A proline in one of the target's loops lay against a helix of the starting binder, with a hydrophobic patch and several glutamates nearby. The target was a PRD domain-containing protein from Enterobacterales, possibly a single domain of it, and the binder was a 76-residue minibinder that met it with two helices. All structures and outcomes here were computed, so every effect on binding is a prediction rather than a measurement.

Target sequence: MAFIRTLLEGRNITPNAVQEQMLTSHVRAMAHRSLTGEPLPEVEESLFEEISADSLEMAKAVVEQFGNLPVEEAWLLSVHFEVAKDNL

Starting binder: SPRSRRTIRMLTRQISFLVNKYEEVAEELENEEEEESEEERRRKRELLRNILQLIIELAFLLIRFMIQVAEAEANQ

The predicted pose of the binder on its target:
Amino acid sequence: MAFIRTLLEGRNITPNAVQEQMLTSHVRAMAHRSLTGEPLPEVEESLFEEISADSLEMAKAVVEQFGNLPVEEAWLLSVHFEVAKDNL
Amino acid sequence: SPRSRRTIRMLTRQISFLVNKYEEVAEELENEEEEESEEERRRKRELLRNILQLIIELAFLLIRFMIQVAEAEANQ
């Protein structure tokens, strides 16, 4: 979580308390899938075409920290970052 | 706002896709269409759980986002 806060601060994104809880829960689920090898549903890239480049870049940086997660994890995670950008 | 509407549409599309995927996998598991190993059935059950968790997660994000937007518009 500390790494994620550093990324968000660098892009002036401040999640509210609920968004932070949801993000933490999602990251725990990612860690579980990384440890167990449990499958992720097939998702189409077109479902994420509205995600901004900076949100996706942050998500890719986080997913890379695990080292063994597919790019779809970055797509799913990026939704949390994109939603947090609308707190203005 | 136009940005808020795009976000709502995106989340709605993602949820709809995942609900359809859930139904598809659940149907495969119920029908036992071919001789599947216990490992393959276990994997499908794990997949169903993960799909459901994502649906719930995205639905909660959508609901909270919509409440936030409604509150912001009421204060403007």

That proline was P41. Each mutant was compared with the parent, the best design up to that point.

## Mutant 1

F to L at position 17 with E to S at position 57 gave a binder predicted to be severely impaired. In the parent, F17 had rested on target V43, E44 and L47, while E57 hydrogen-bonded to target H26 and H80. The mutant could not be placed reliably, perhaps because shorter side chains weakened both helices' hold at once.

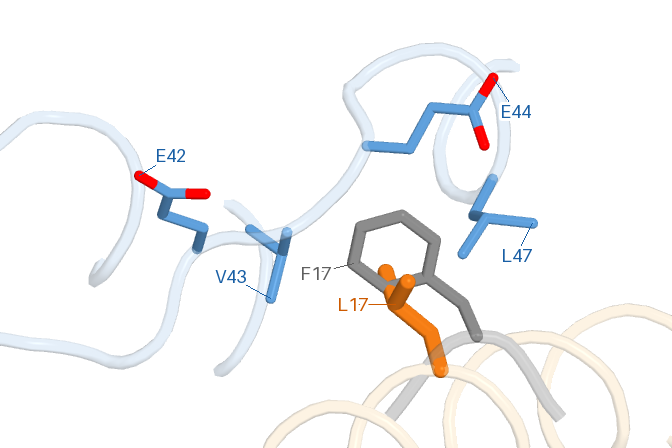
F to L at position 17 near target E42, V43, E44 and L47, with the old side chain gray, the new one orange and target residues blue. In every panel, a dashed line is a polar contact in that particular model; the text goes by what most predictions agree on, which may be fewer bonds.

## Mutant 2

Following K to R at position 21, the modelled complex showed essentially unchanged binding. Neither side chain made lasting contact with the target, and the positive charge was conserved. The parent stayed.

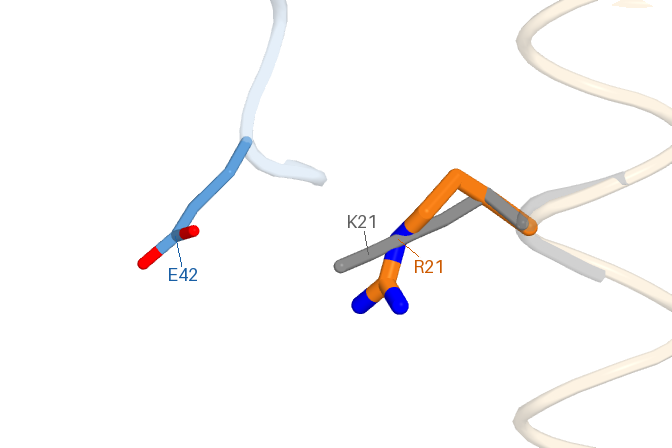
K to R at position 21, with target E42.

## Mutant 3

In silico, L to I at position 54 raised predicted affinity, and this mutant became the parent. Both residues, on the second helix, touched target P41 and L76. Elsewhere, binder L11 reached target V83 and binder N50 bonded to target R33, though hydrogen bonds to target H80 and N16 disappeared. Isoleucine's branching may have subtly reseated the helix.

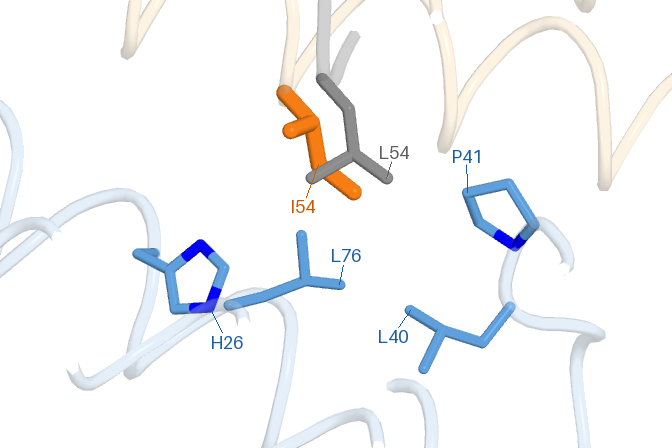
L to I at position 54, with target H26, L40, P41 and L76.

## Mutant 4

Edited by L to G at position 11 and Q to R at position 14, the binder was predicted to bind far less strongly. L11 had covered target V83, and Q14 had touched target F48 and bonded to the backbone of target L47. No dependable binding mode emerged. Glycine could have loosened the first helix, while arginine brought charge to a hydrophobic surface.

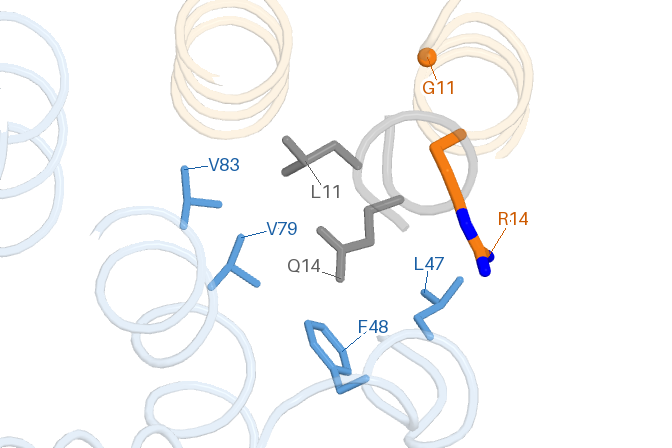
Q to R at position 14 and L to G at position 11, overlaid on the parent's pose, with target L47, F48, V79 and V83.

## Mutant 5

With F to R at position 17 and L to P at position 61, the modelled grip was far worse. F17's ring and L61's contacts with target Q19, M22 and H80 were both given up, and the binder's placement became uncertain. Proline tends to break helices, but the loss of the ring could also have mattered.

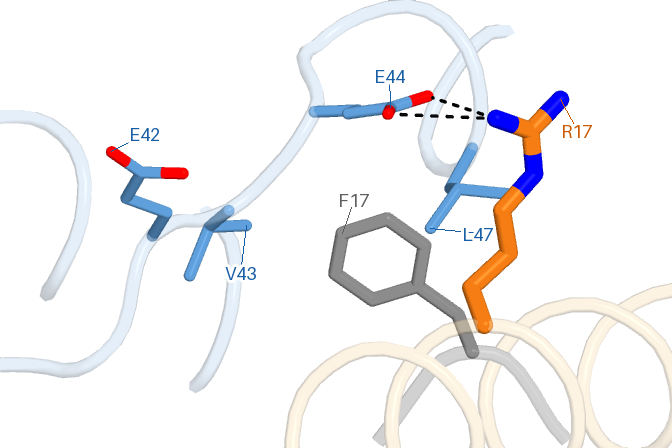
F to R at position 17, with target E42, V43, E44 and L47.

## Mutant 6

When E to Y at position 46 and L to G at position 61 were applied, predicted binding fell sharply. Y46 still lay against target E38 and P39, without the like-charge pairing of E46 with E38. G61, however, lost the leucine's contacts, making it the likelier cause.

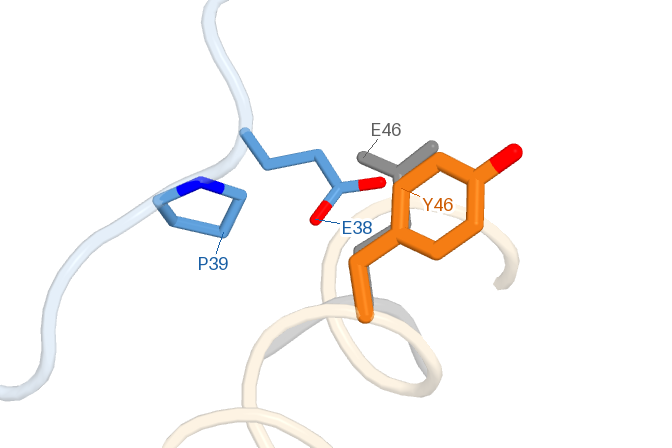
E to Y at position 46, with target E38 and P39.

## Mutant 7

The verdict on E to D at position 46 with L to E at position 47 was a large predicted impairment. Binder L47 had covered target P39, L40 and P41, and E46 had touched target E38 and P39. Neither replacement stayed in contact. Carboxylates probably suited this nonpolar loop and its acidic neighbour poorly.

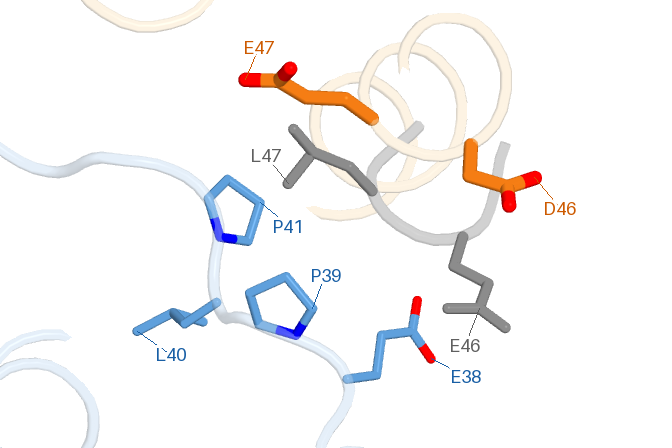
L to E at position 47 and E to D at position 46, with target E38, P39, L40 and P41.

## Mutant 8

Following L to Y at position 11 and Q to H at position 14, the complex showed much weaker computed binding. Y11 still touched target V83, and H14 kept the backbone bond to target L47 while reaching target V79. Binder M10 and L18 lost target I51 and P41, respectively. The rings may have been too bulky, though the contacts did not clearly explain so large a drop.

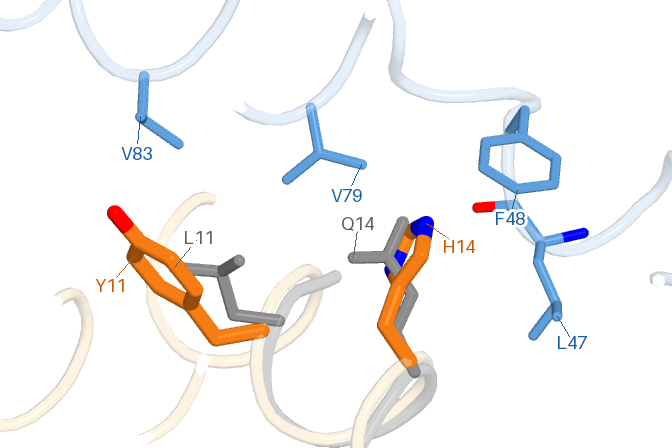
Q to H at position 14 and L to Y at position 11, with target L47, F48, V79 and V83.

## Mutant 9

L to F at position 58 with R to E at position 64 raised predicted affinity, and both were carried forward. L58 had touched target V79, and the larger F58 also reached target L76. E64 kept arginine's contact with target V18 and added hydrogen bonds to target N16 and Q19. Binder R6 also gained a salt bridge to target E82. Fuller packing, better polar pairing or both could have been responsible.

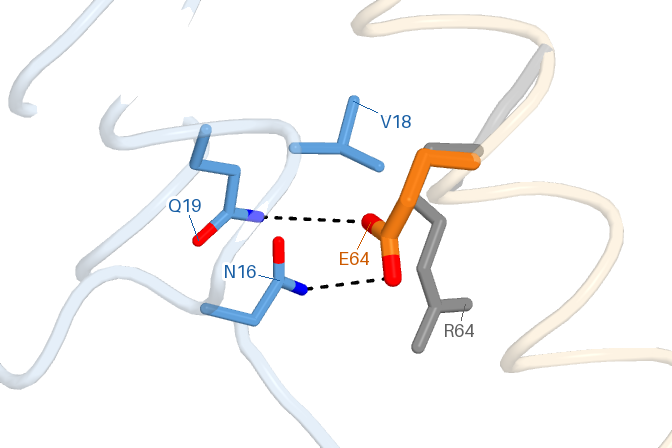
R to E at position 64, with target N16, V18 and Q19.

## Mutant 10

Carrying Q to I at position 14 and I to V at position 51, the binder was predicted to bind more strongly and became the parent. I14 traded glutamine's backbone hydrogen bond for nonpolar contact with target L47, still touching target F48. V51 stayed on target P41, which binder L18 now touched again. Isoleucine plausibly suited the hydrophobic patch, but neither mutation was tested alone.

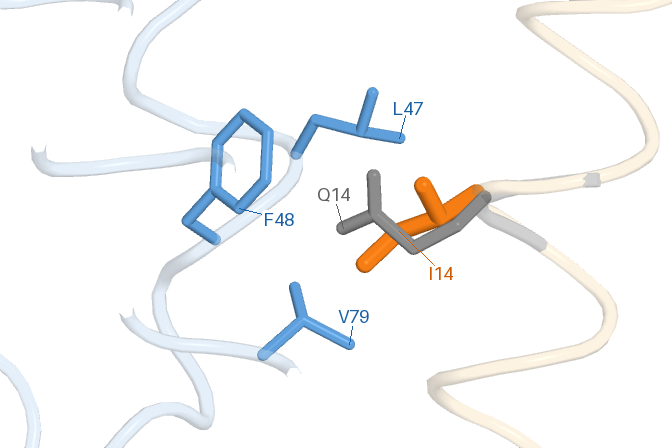
Q to I at position 14, with target L47, F48 and V79.

## Mutant 11

With V to I at position 51 and E to P at position 57, the predicted grip was much worse. I51 touched target P41, as it had in earlier parents. P57 kept target M22 but lost glutamate's contacts with target H26 and H80. Those losses, and a proline within the helix, were the more probable explanation.

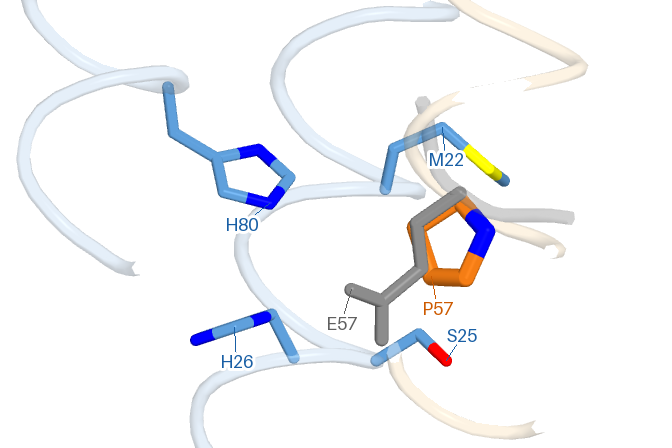
E to P at position 57, with target M22, S25, H26 and H80.

## Mutant 12

Applying R to K at position 9 and R to T at position 13 sent predicted binding down. Both arginines had formed salt bridges with target E50. K9 made no lasting contact, T13 only grazed target L47, and binder R6 lost its bridges to target E82 and D86. This acidic edge seemed to favor arginine's reach and charge.

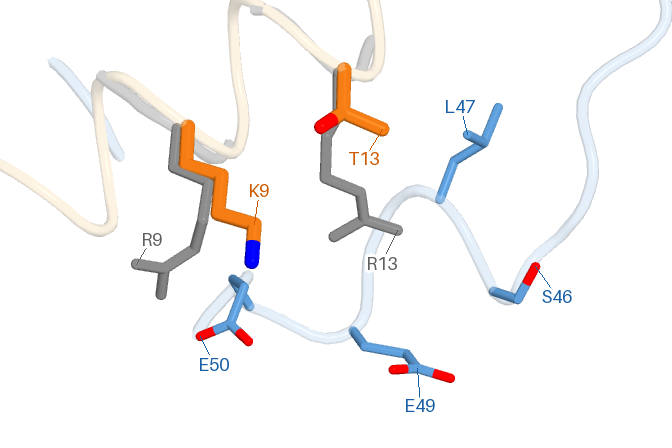
R to T at position 13 and R to K at position 9, with target S46, L47, E49 and E50.

## Mutant 13

For N to Q at position 50, the computed verdict was an impaired binder. N50 had hydrogen-bonded to target R33, E38 and the backbone of P39, whereas Q50 merely leaned on R33. The extra methylene apparently carried the amide out of register with its partners.

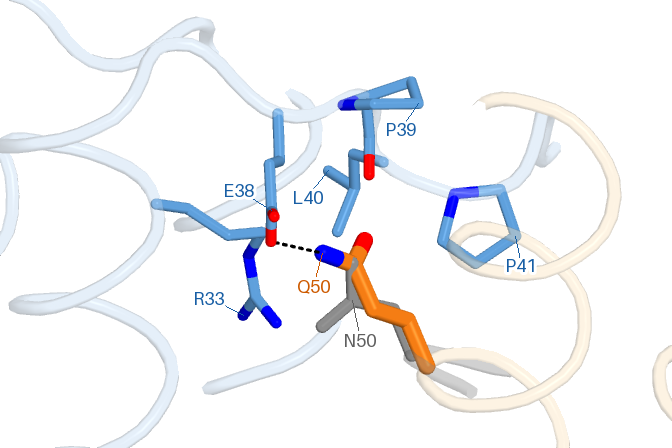
N to Q at position 50, with target R33, E38, P39, L40 and P41.

## Mutant 14

Following L to V at position 18 and V to A at position 51, modelled binding was greatly impaired. Both original residues had pressed on target P41. A51 still did, but V18 only brushed it, and binder R6 lost its salt bridges. Shrinking both side chains probably left the proline poorly enclosed.

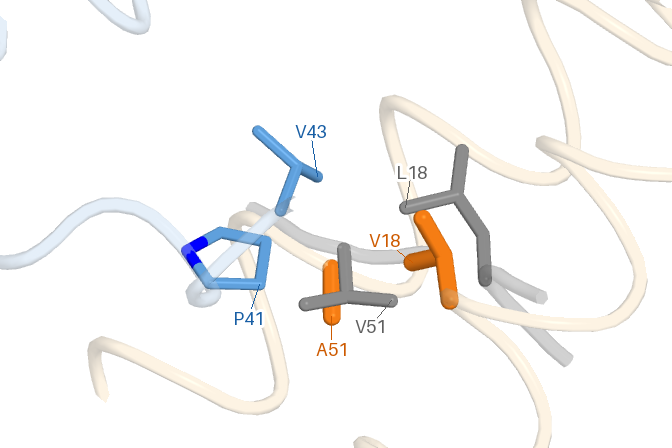
L to V at position 18 and V to A at position 51, with target P41 and V43.

## Mutant 15

In silico, E to N at position 57 lowered predicted affinity. N57 bonded to target H80 and the backbone of target M22, but gave up glutamate's hydrogen bonds to target H26. Binder Q53 also let go of target S25. The shorter, neutral amide seemed a poor substitute beside H26.

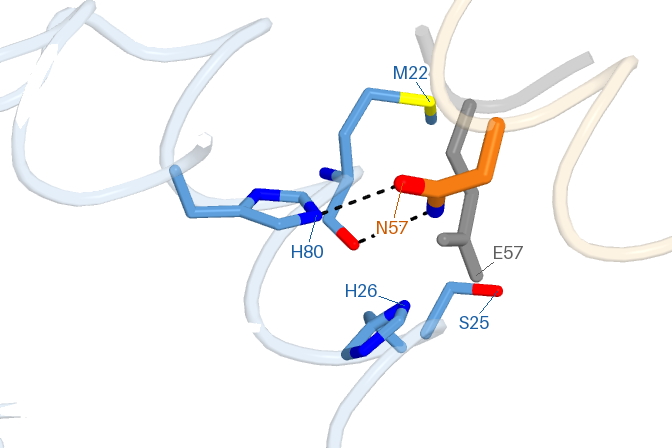
E to N at position 57, with target M22, S25, H26 and H80.

## Mutant 16

Edited by I to E at position 14 and E to D at position 46, the binder was expected to bind less strongly. D46 kept glutamate's contacts and its unfavorable proximity to target E38. E14 still touched target L47 and F48 and added target V79, so the likely cost was placing a charge among hydrophobic residues.

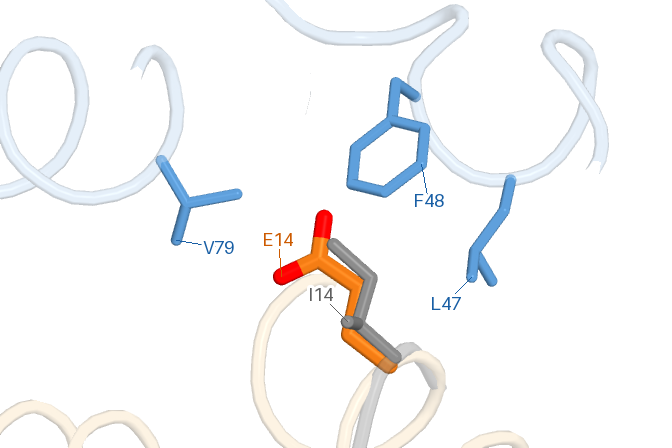
I to E at position 14, with target L47, F48 and V79.

## Mutant 17

With F to Y at position 17 and R to Y at position 43, the modelled grip was about the same, and the parent stayed. Y17 kept a ring on target V43 and L47 and bonded to the backbone of target E42. Y43 exchanged arginine's bond to the backbone of target G37 for contact with target P39. The changes may have been minor or may have offset each other.

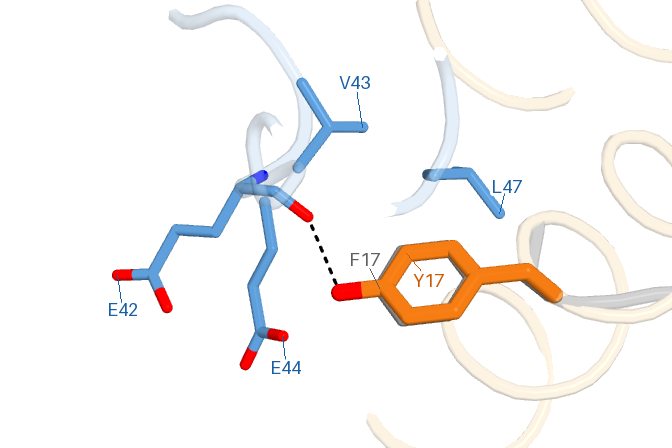
F to Y at position 17, with target E42, V43, E44 and L47.

## Mutant 18

When T to I at position 7 and F to V at position 60 were applied, predicted binding dropped steeply. I7 could not make threonine's hydrogen bond to target D86, and nearby binder R6 lost its salt bridges. V60 still touched target M22, with a smaller side chain. Either change could have contributed.

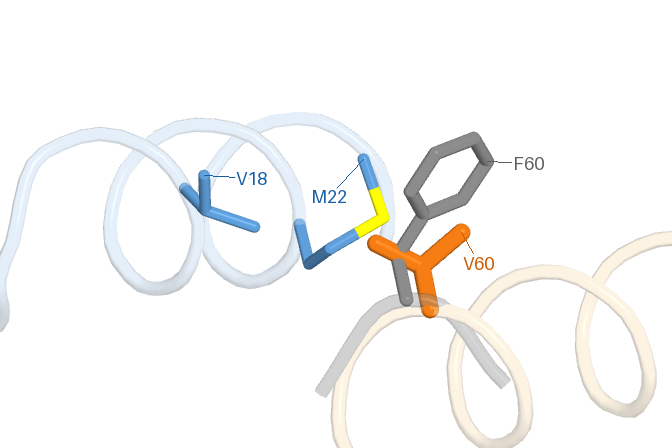
F to V at position 60, with target V18 and M22.

## What the target favored

The best design was mutant 10, which held I14, V51, I54, F58 and E64 in place of the starting residues. It was predicted to bind far better than the starting binder, with a confidently modelled interface.

Final binder: SPRSRRTIRMLTRIISFLVNKYEEVAEELENEEEEESEEERRRKRELLRNVLQIIIEFAFLLIEFMIQVAEAEANQ

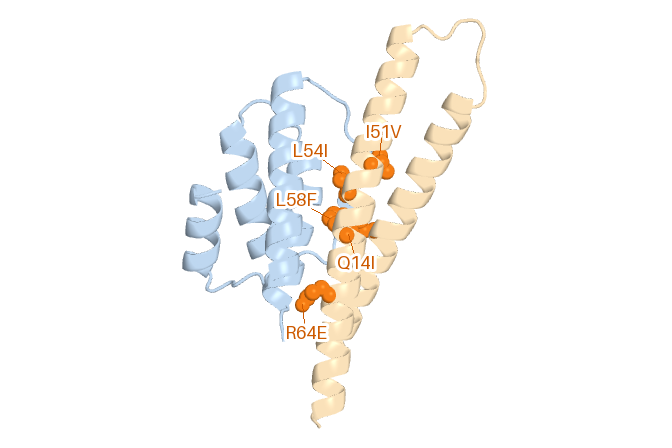
The whole final complex, with the target pale blue, the binder pale orange and side chains that differ from the start as orange spheres.

The predictions favored a nonpolar core. Binder L18, L47, V51 and I54 enclosed target P41, I14 covered target L47 and F48, and F58 lay on target L76 and V79. Leucines at binder positions 11 and 61 covered target V83 and M22, respectively, and position 17 accommodated either phenylalanine or tyrosine.

Around this core, they favored polar side chains of the right length: N50 for target R33, E38 and P39, and E57 for target H26, each supported by a single mutation. With less direct evidence, they favored E64 near target N16, and T7 with arginines at positions 6, 9 and 13 facing target E50, E82 and D86.

The changes to avoid, mostly inferred from paired mutations, were glycine or proline in the contacting helices, charge at binder positions 14 and 47, rings at 11 and 14 together, and shrinking positions 18 and 51 together.